# Side-chain replacements in a nanobody against a DUF2835 protein

The target is a DUF2835 domain-containing protein from Gammaproteobacteria.

Target sequence: MNQIVVDIHIDSEEVLKAYHGAEFVYAQALDGRRIRFPVNILWSFIGHDGIHGRFVITYNDHNKFERVERL

Starting nanobody, numbered sequentially along the chain: QVQLVESGGGLVQAGGSLRLSCAASGSIFGINAMGWYRQAPGKERELVAAIFNRGVALYADSVKGRFTISRDNAKNTVYLQMNSLKPEDTAVYYCNFAKFRGSLDSADRIAYWGKGTPVTVSS

In silico complex, binder last:
Amino acid sequence: MNQIVVDIHIDSEEVLKAYHGAEFVYAQALDGRRIRFPVNILWSFIGHDGIHGRFVITYNDHNKFERVERL
Amino acid sequence: QVQLVESGGGLVQAGGSLRLSCAASGSIFGINAMGWYRQAPGKERELVAAIFNRGVALYADSVKGRFTISRDNAKNTVYLQMNSLKPEDTAVYYCNFAKFRGSLDSADRIAYWGKGTPVTVSS
């Protein structure tokens, strides 16, 4: 299992657009790696101000998403 | 698979109210979000409101303060309460249930759509 840590700050307008379509987040991890993932893996963390926080994304060796956790 | 049936549309005078319902049948396992879209003749379909698993509701600016999305998990039903209706709210309203199938390199958003319920707001 692989893990990557990212800081995410997406306002509520951007979250609403992501509901409409298949929107990706492009982020640079704290360790310098770049990652692209669908915004919808963060839907459990949607608040009234959008999505904000530091997240650990866990994925397998085939790049399949396994889980996301807020730090 | 999920089948969605909207109801509650009709003709209403400006300033009036309607409550739309969208009932889901079949398995809703993995559904992360539910929403309402609308499409007026000759226009693109637009997202009106969405409600997410934790109950957070987001709205398009054009309906904020007038519309309320809610859900009844026991009945697998989502509602749209539409108040202070205006002629520009005239459209076919579609219910949408969405789930994601996650891989980091694939944006698999599976969406289920209802057939729509027409709403006409007369001036």

All structures and outcomes below are computed predictions, and none has been checked by experiment.

## 1. p.Arg54Lys

Arg54, in the binder's CDR2 loop, rests against target Ser44 and hydrogen-bonds to the backbone of Ser44 and Ile46. What happens with lysine in its place?

Result: Computed binding is about the same, and the starting design remains the running best. Lys54 loses the hydrogen bonds and only grazes Ser44, which suggests that arginine's bonds bring little net benefit here.

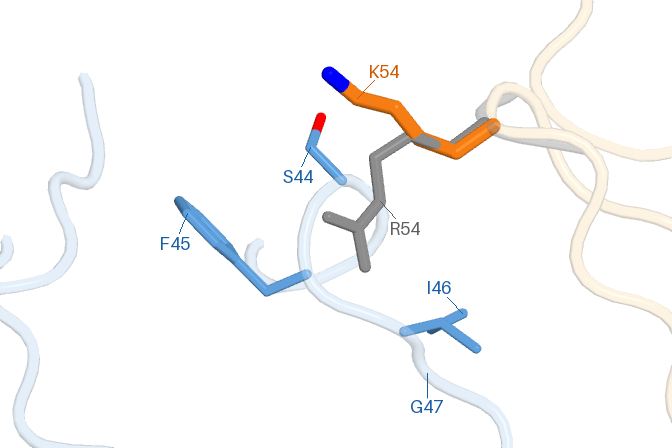
p.Arg54Lys beside target Ser44 and Ile46, with the old side chain gray, the new one orange and target residues blue. In every panel, a dashed line is a polar contact in that particular model; the description keeps to bonds found in a majority of the models.

## 2. p.Ala107Ser

Binder Ala107, in CDR3, lies against target Ala22, Phe24 and Pro38. How does serine, with its added hydroxyl, compare?

Result: The prediction is essentially level, so alanine stays. Ser107 keeps only the Pro38 contact, so the others appear to contribute little.

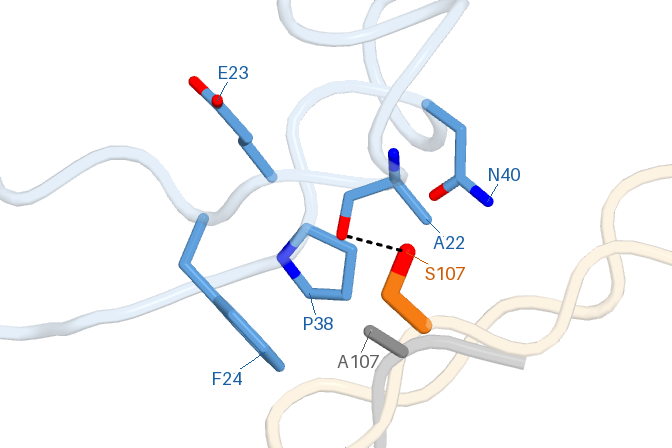
p.Ala107Ser near target Ala22, Phe24 and Pro38.

## 3. p.Ala98Leu

Ala98 in the binder's CDR3 only just reaches target Tyr19. What does the longer leucine do?

Result: The replacement is computed to be favorable and joins the running best. Leu98 settles against Tyr19, as does binder Asn96, while binder Arg109 gains a hydrogen bond to the backbone of target Ala18. The larger nonpolar side chain probably fills space beside the tyrosine ring, outweighing some lost framework contacts.

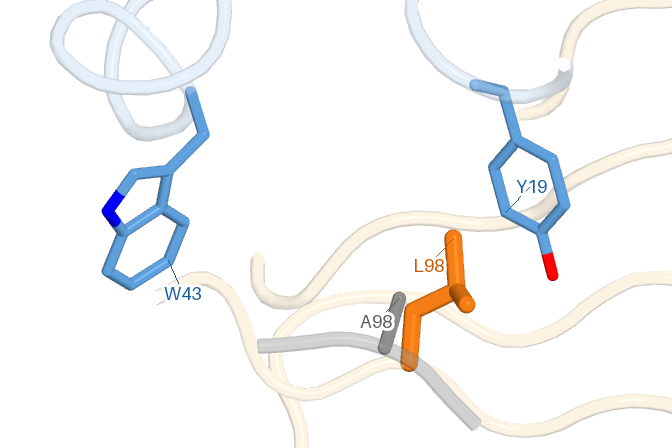
p.Ala98Leu with target Tyr19 and Trp43.

## 4. p.Phe52Ile

Binder Phe52, in CDR2, touches target Tyr19 and Ile46. What follows when its ring gives way to branched, nonpolar isoleucine?

Result: Computed binding goes down sharply, and phenylalanine is retained. No reliable bound arrangement emerges, so there are no new contacts to inspect. One inference is that this site needs a broad, flat ring as well as hydrophobicity.

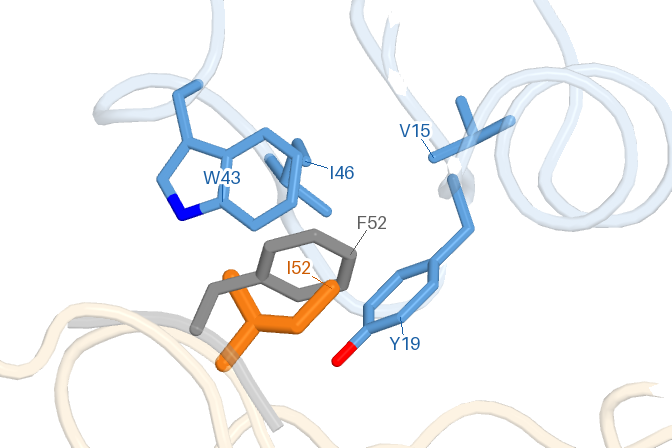
p.Phe52Ile with target Tyr19, Trp43 and Ile46.

## 5. p.Arg109Leu

In the binder's CDR3, Arg109 hydrogen-bonds to the backbone of target Ala18 and Tyr19 and leans on Gly21. How does leucine fare there?

Result: This variant comes out behind in the prediction and is dropped. Leu109 meets target Trp43 instead. Its side chain cannot donate hydrogen bonds to backbone carbonyls, and the new nonpolar contact apparently does not repay that loss.

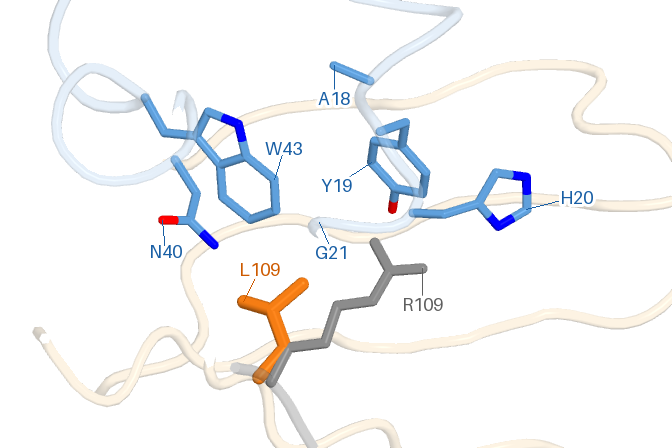
p.Arg109Leu among target Ala18, Tyr19, Gly21 and Trp43.

## 6. p.Asn53Tyr and p.Phe100Ala

Binder Asn53 (CDR2) touches target Trp43, and binder Phe100 (CDR3) touches Asn40 and Trp43. What is the effect of adding a ring at 53 while removing the one at 100?

Result: The pair is expected to hurt, and neither replacement is kept. Tyr53 contacts Trp43 and hydrogen-bonds to target Ser44, but Ala100 hardly reaches Trp43. Losing the phenyl ring is a plausible cause, though this variant cannot separate the two changes.

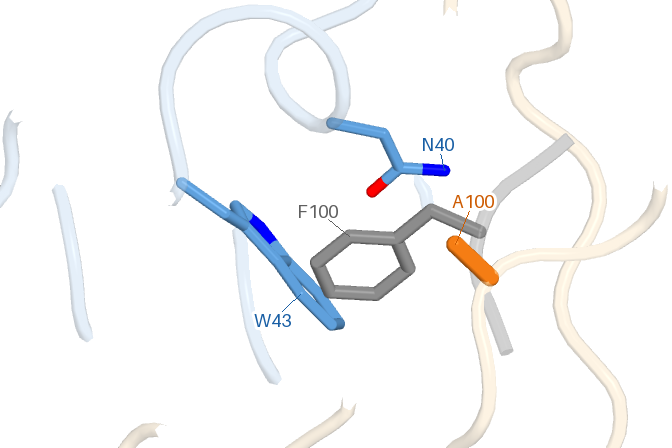
p.Phe100Ala beside target Asn40 and Trp43.

## 7. p.Ser106Tyr

Ser106 in the binder's CDR3 skims target Phe24 and Pro38. Does a much larger tyrosine change the picture?

Result: Computed binding hardly moves, and serine remains. Tyr106 also merely skims those residues, suggesting a peripheral position where extra bulk finds little to engage.

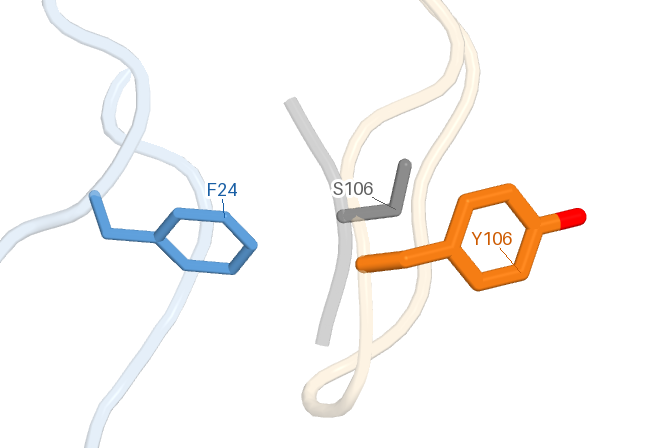
p.Ser106Tyr near target Phe24.

## 8. p.Phe100Asn

Binder Phe100 sits against target Asn40 and Trp43. What if it alone changes, to polar asparagine?

Result: The change is computed to be unfavorable, so Phe100 stays. Asn100 still touches both residues and adds a hydrogen bond to Asn40. That bond may be worth less than a nonpolar ring against tryptophan, since an amide must give up water to form it.

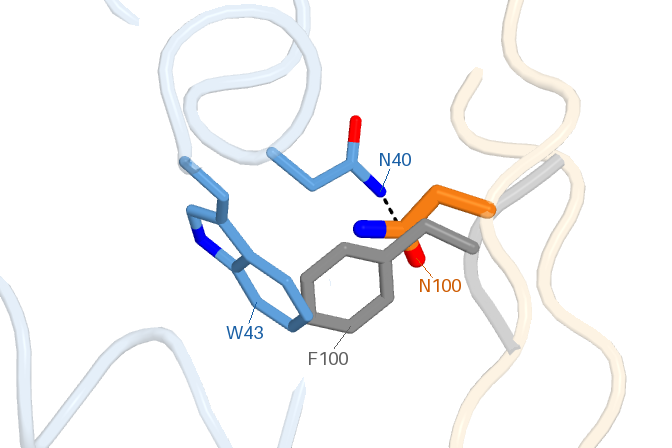
p.Phe100Asn with target Asn40 and Trp43.

## 9. p.Phe52Tyr and p.Arg54Gln

In the running best, binder Phe52 contacts target Tyr19 and Ile46, and binder Arg54 hydrogen-bonds to the backbone of target Ser44. How do tyrosine and glutamine perform together in CDR2?

Result: Computed binding goes up, and both replacements are carried forward. Tyr52 preserves the ring's contacts, while Gln54 hydrogen-bonds to the backbone of target Trp43 and Ile46. A neutral amide may suit this stretch of backbone, but either replacement could account for the gain.

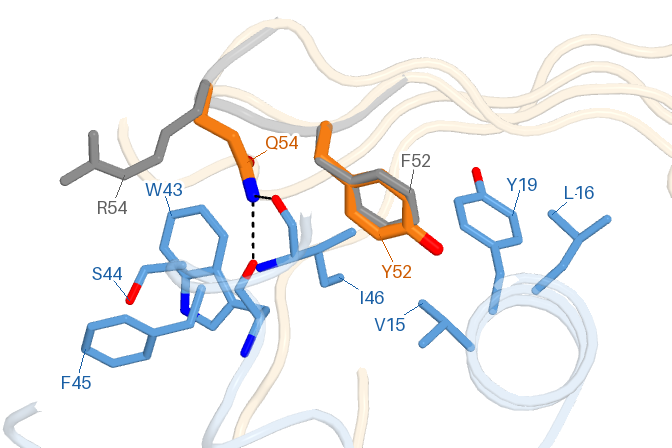
p.Phe52Tyr and p.Arg54Gln with target Tyr19, Trp43, Ser44 and Ile46.

## 10. p.Tyr52His

Binder Tyr52 now lies against target Tyr19 and Ile46. How does another aromatic residue, histidine, compare?

Result: It comes out far behind in the prediction, leaving tyrosine in place. The complex cannot be modelled with confidence. Taken with isoleucine, this suggests that position 52 needs a largely nonpolar six-membered ring, and that histidine is too small or too polar.

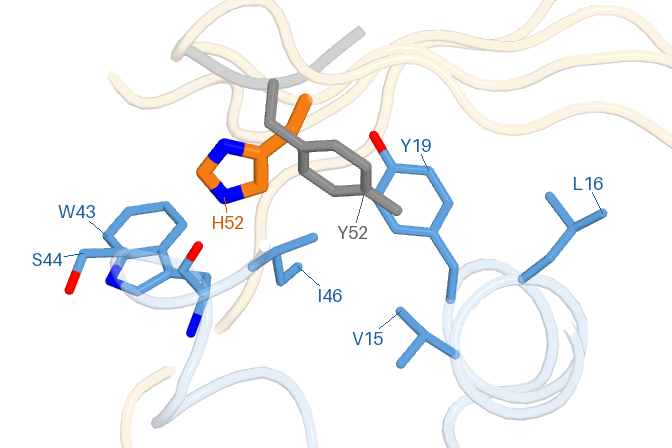
p.Tyr52His near target Tyr19, Trp43 and Ile46.

## 11. p.Gly35Gln and p.Leu104Tyr

Binder Gly35 (CDR1) hydrogen-bonds through its backbone to target Tyr19, and binder Leu104 (CDR3) touches target Ile35 and Tyr59. What happens when both positions grow?

Result: The combination is computed to be strongly unfavorable and is discarded. It yields no dependable structure, so contacts cannot explain the outcome. Glutamine may crowd Tyr19, though tyrosine at 104 could also be responsible.

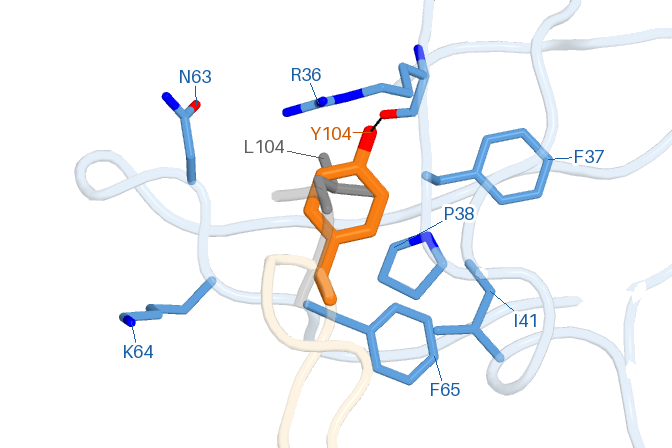
p.Leu104Tyr among target Phe37, Asn63 and Phe65.

## 12. p.Val56Tyr

Val56 in the binder's CDR2 rests on target Ile46, Gly47 and His48. What does tyrosine do against this loop?

Result: Computed binding goes down steeply, and valine is kept. Tyr56 touches the same residues, while binder Asn53 loses target Trp43 and other contacts appear. These shifts do not clearly explain so large a drop; the ring may be too bulky to sit comfortably there.

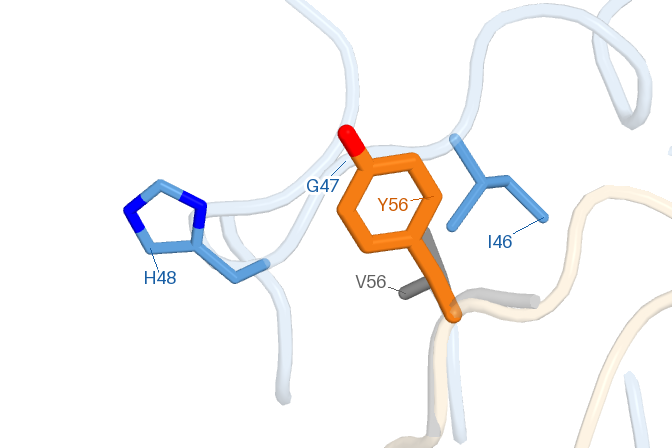
p.Val56Tyr beside target Ile46, Gly47 and His48.

## 13. p.Leu104Ile

Binder Leu104 contacts target Ile35 and Tyr59. Does it matter if its isomer, isoleucine, takes over?

Result: The replacement is expected to hurt, so leucine stays. Ile104 keeps those contacts, adds target Phe37 and Asn63, and forms a backbone-to-backbone hydrogen bond with Asn63, although binder Asn32 loses target Trp43. The contacts offer no clear explanation. Branching next to the backbone might strain CDR3.

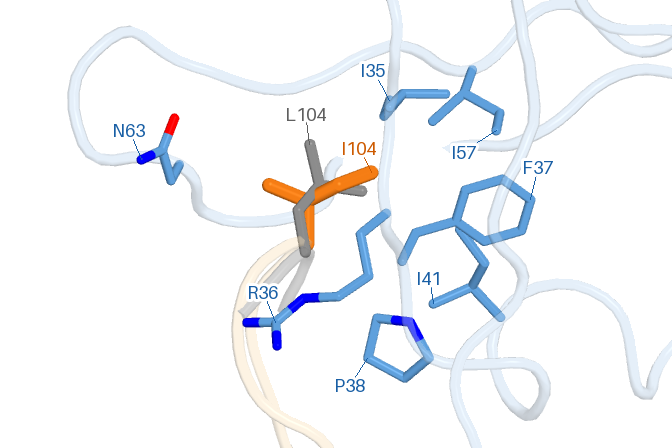
p.Leu104Ile with target Ile35, Phe37 and Asn63.

## 14. p.Leu98Ala

Binder Leu98 lies against target Tyr19. With CDR2 now altered, what does a return to alanine do?

Result: The reversal comes out behind in the prediction, and Leu98 remains. Ala98 still touches Tyr19, but binder Arg109 loses its hydrogen bond to target Ala18 and its contact with Gly21. Both arrived with leucine in variant 3, so Leu98 probably helps position Arg109.

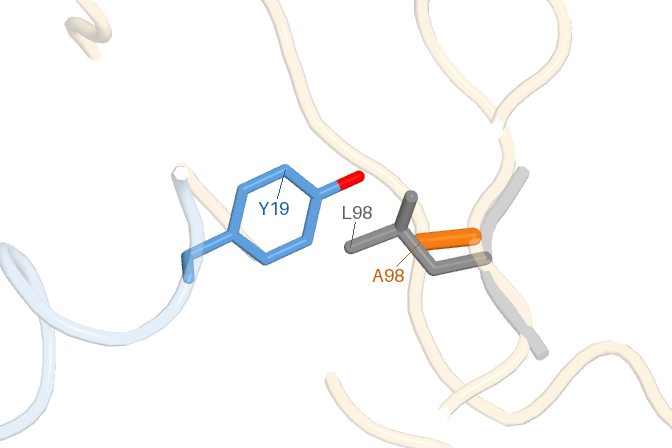
p.Leu98Ala beside target Tyr19.

## 15. p.Phe100Tyr

Binder Phe100 still meets target Asn40 and Trp43. What comes of adding a hydroxyl to its ring?

Result: Computed binding goes down, and the running best is unchanged. Tyr100 retains both contacts, reaches target Gly21 and hydrogen-bonds to the backbone of Tyr19. These gains do not account for the decline; shielding the hydroxyl from water may cost more than its bond returns.

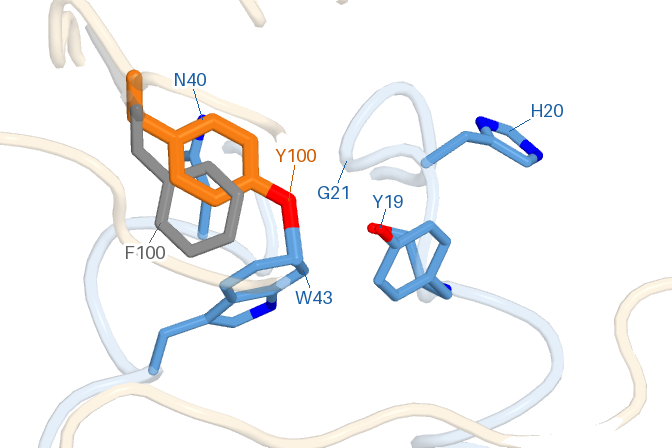
p.Phe100Tyr among target Tyr19, Gly21, Asn40 and Trp43.

## 16. p.Gly102Leu

Gly102 in the binder's CDR3 makes only glancing contact with target Phe65. How does the loop respond to leucine here?

Result: The replacement is expected to help and enters the running best. Leu102 nestles against target Ile41, Trp43 and Phe65. It likely covers a hydrophobic patch that glycine, lacking a side chain, leaves open.

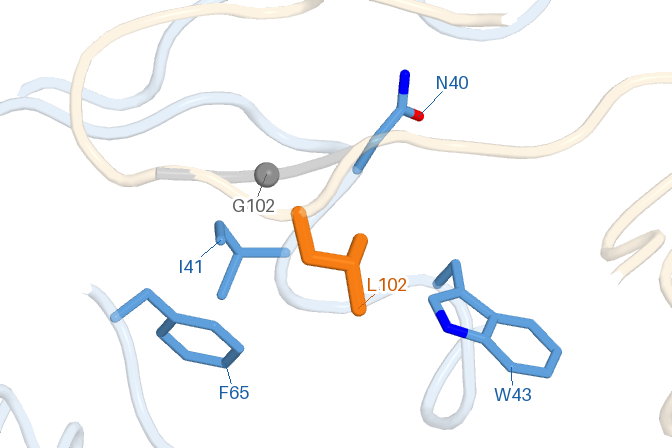
p.Gly102Leu with target Ile41, Trp43 and Phe65.

## 17. p.Phe100Leu and p.Leu102Gly

Binder Phe100 touches target Asn40 and Trp43, while binder Leu102 touches Ile41, Trp43 and Phe65. What if leucine moves to 100 and glycine returns to 102?

Result: This variant falls far behind in the prediction and is set aside. Both new residues only brush the target. Variant 16 indicates that removing Leu102 explains part of the loss, and losing the ring at 100 probably exposes Trp43 further.

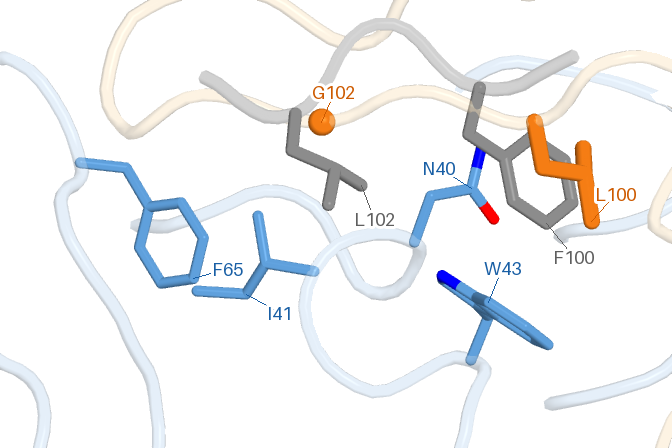
p.Phe100Leu and p.Leu102Gly near target Asn40, Ile41, Trp43 and Phe65.

## 18. p.Leu58Val and p.Phe100Leu

Binder Leu58 (CDR2) contacts Val15 and Leu16 on a target helix, and binder Phe100 contacts target Asn40 and Trp43. How do smaller nonpolar residues fare at both sites?

Result: Together they are expected to hurt considerably, and neither is adopted. Val58 keeps Leu16 but loses Val15, while Leu100 still reaches Asn40 and Trp43. Reduced hydrophobic coverage is a reasonable explanation, although each replacement's share is unknown.

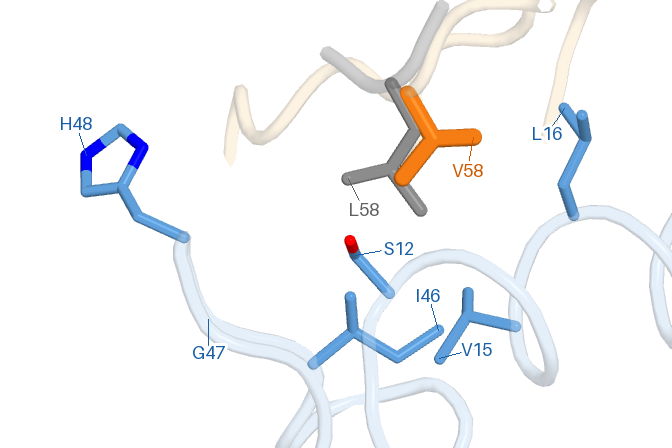
p.Leu58Val beside target Val15 and Leu16.

## 19. p.Gly35Asn

The backbone of binder Gly35 hydrogen-bonds to target Tyr19. What does asparagine do here as a single replacement?

Result: It is computed to be highly unfavorable, so glycine stays. Asn35 touches target His20, the backbone hydrogen bond disappears, and binder Ala33, Tyr37 and Leu47 all lose contact with Tyr19. Glycine apparently leaves room for the target's tyrosine, a reading that also fits variant 11.

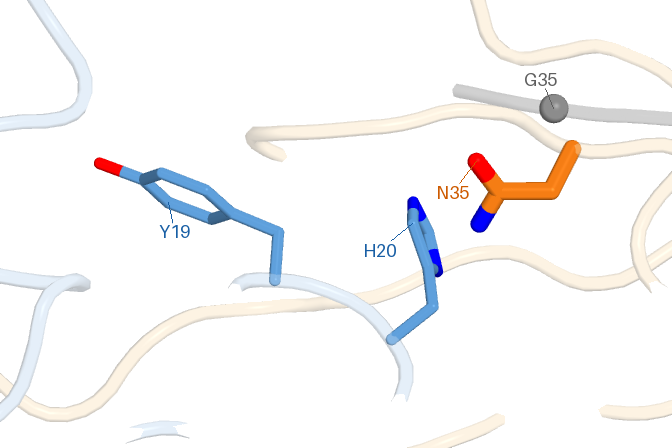
p.Gly35Asn with target Tyr19 and His20.

## The overall best design

The best design is variant 16, which carries p.Phe52Tyr, p.Arg54Gln, p.Ala98Leu and p.Gly102Leu. It comes out far ahead of the start in the prediction, and its interface is modelled with moderate confidence.

Final sequence: QVQLVESGGGLVQAGGSLRLSCAASGSIFGINAMGWYRQAPGKERELVAAIYNQGVALYADSVKGRFTISRDNAKNTVYLQMNSLKPEDTAVYYCNFLKFRLSLDSADRIAYWGKGTPVTVSS

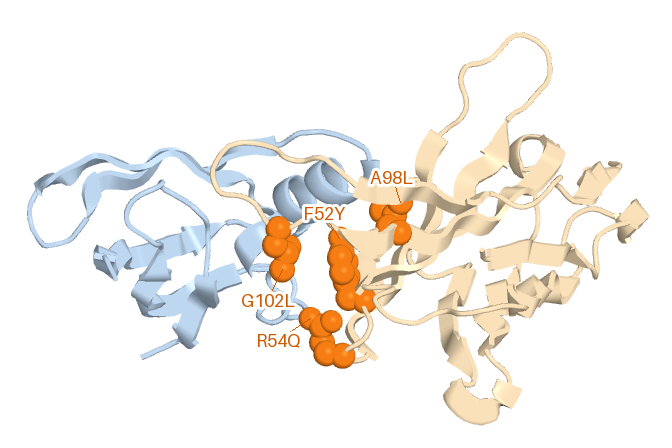
The whole final complex, with the target pale blue, the binder pale orange and side chains that differ from the start as orange spheres.

## What this target wants from a binder

The predictions favor a close-fitting pocket around target Tyr19. On the binder, that means glycine at 35 to leave room, leucine at 98 to line the pocket, and tyrosine or phenylalanine at 52. Arginine at 109 supplies hydrogen bonds to the neighboring target backbone.

They also favor nonpolar cover around target Trp43, with phenylalanine at binder position 100 and leucine at 102, the latter extending to target Ile41 and Phe65. Elsewhere on the binder, compact Val56 is preferred to tyrosine, and Leu104 to isoleucine. Gln54 and Leu58 belong to the favored design, but their support comes only from paired replacements.

The predictions argue against larger residues at 35 and 56, isoleucine or histidine at 52, leucine at 109, and added polar groups at 100, even when those groups form new hydrogen bonds.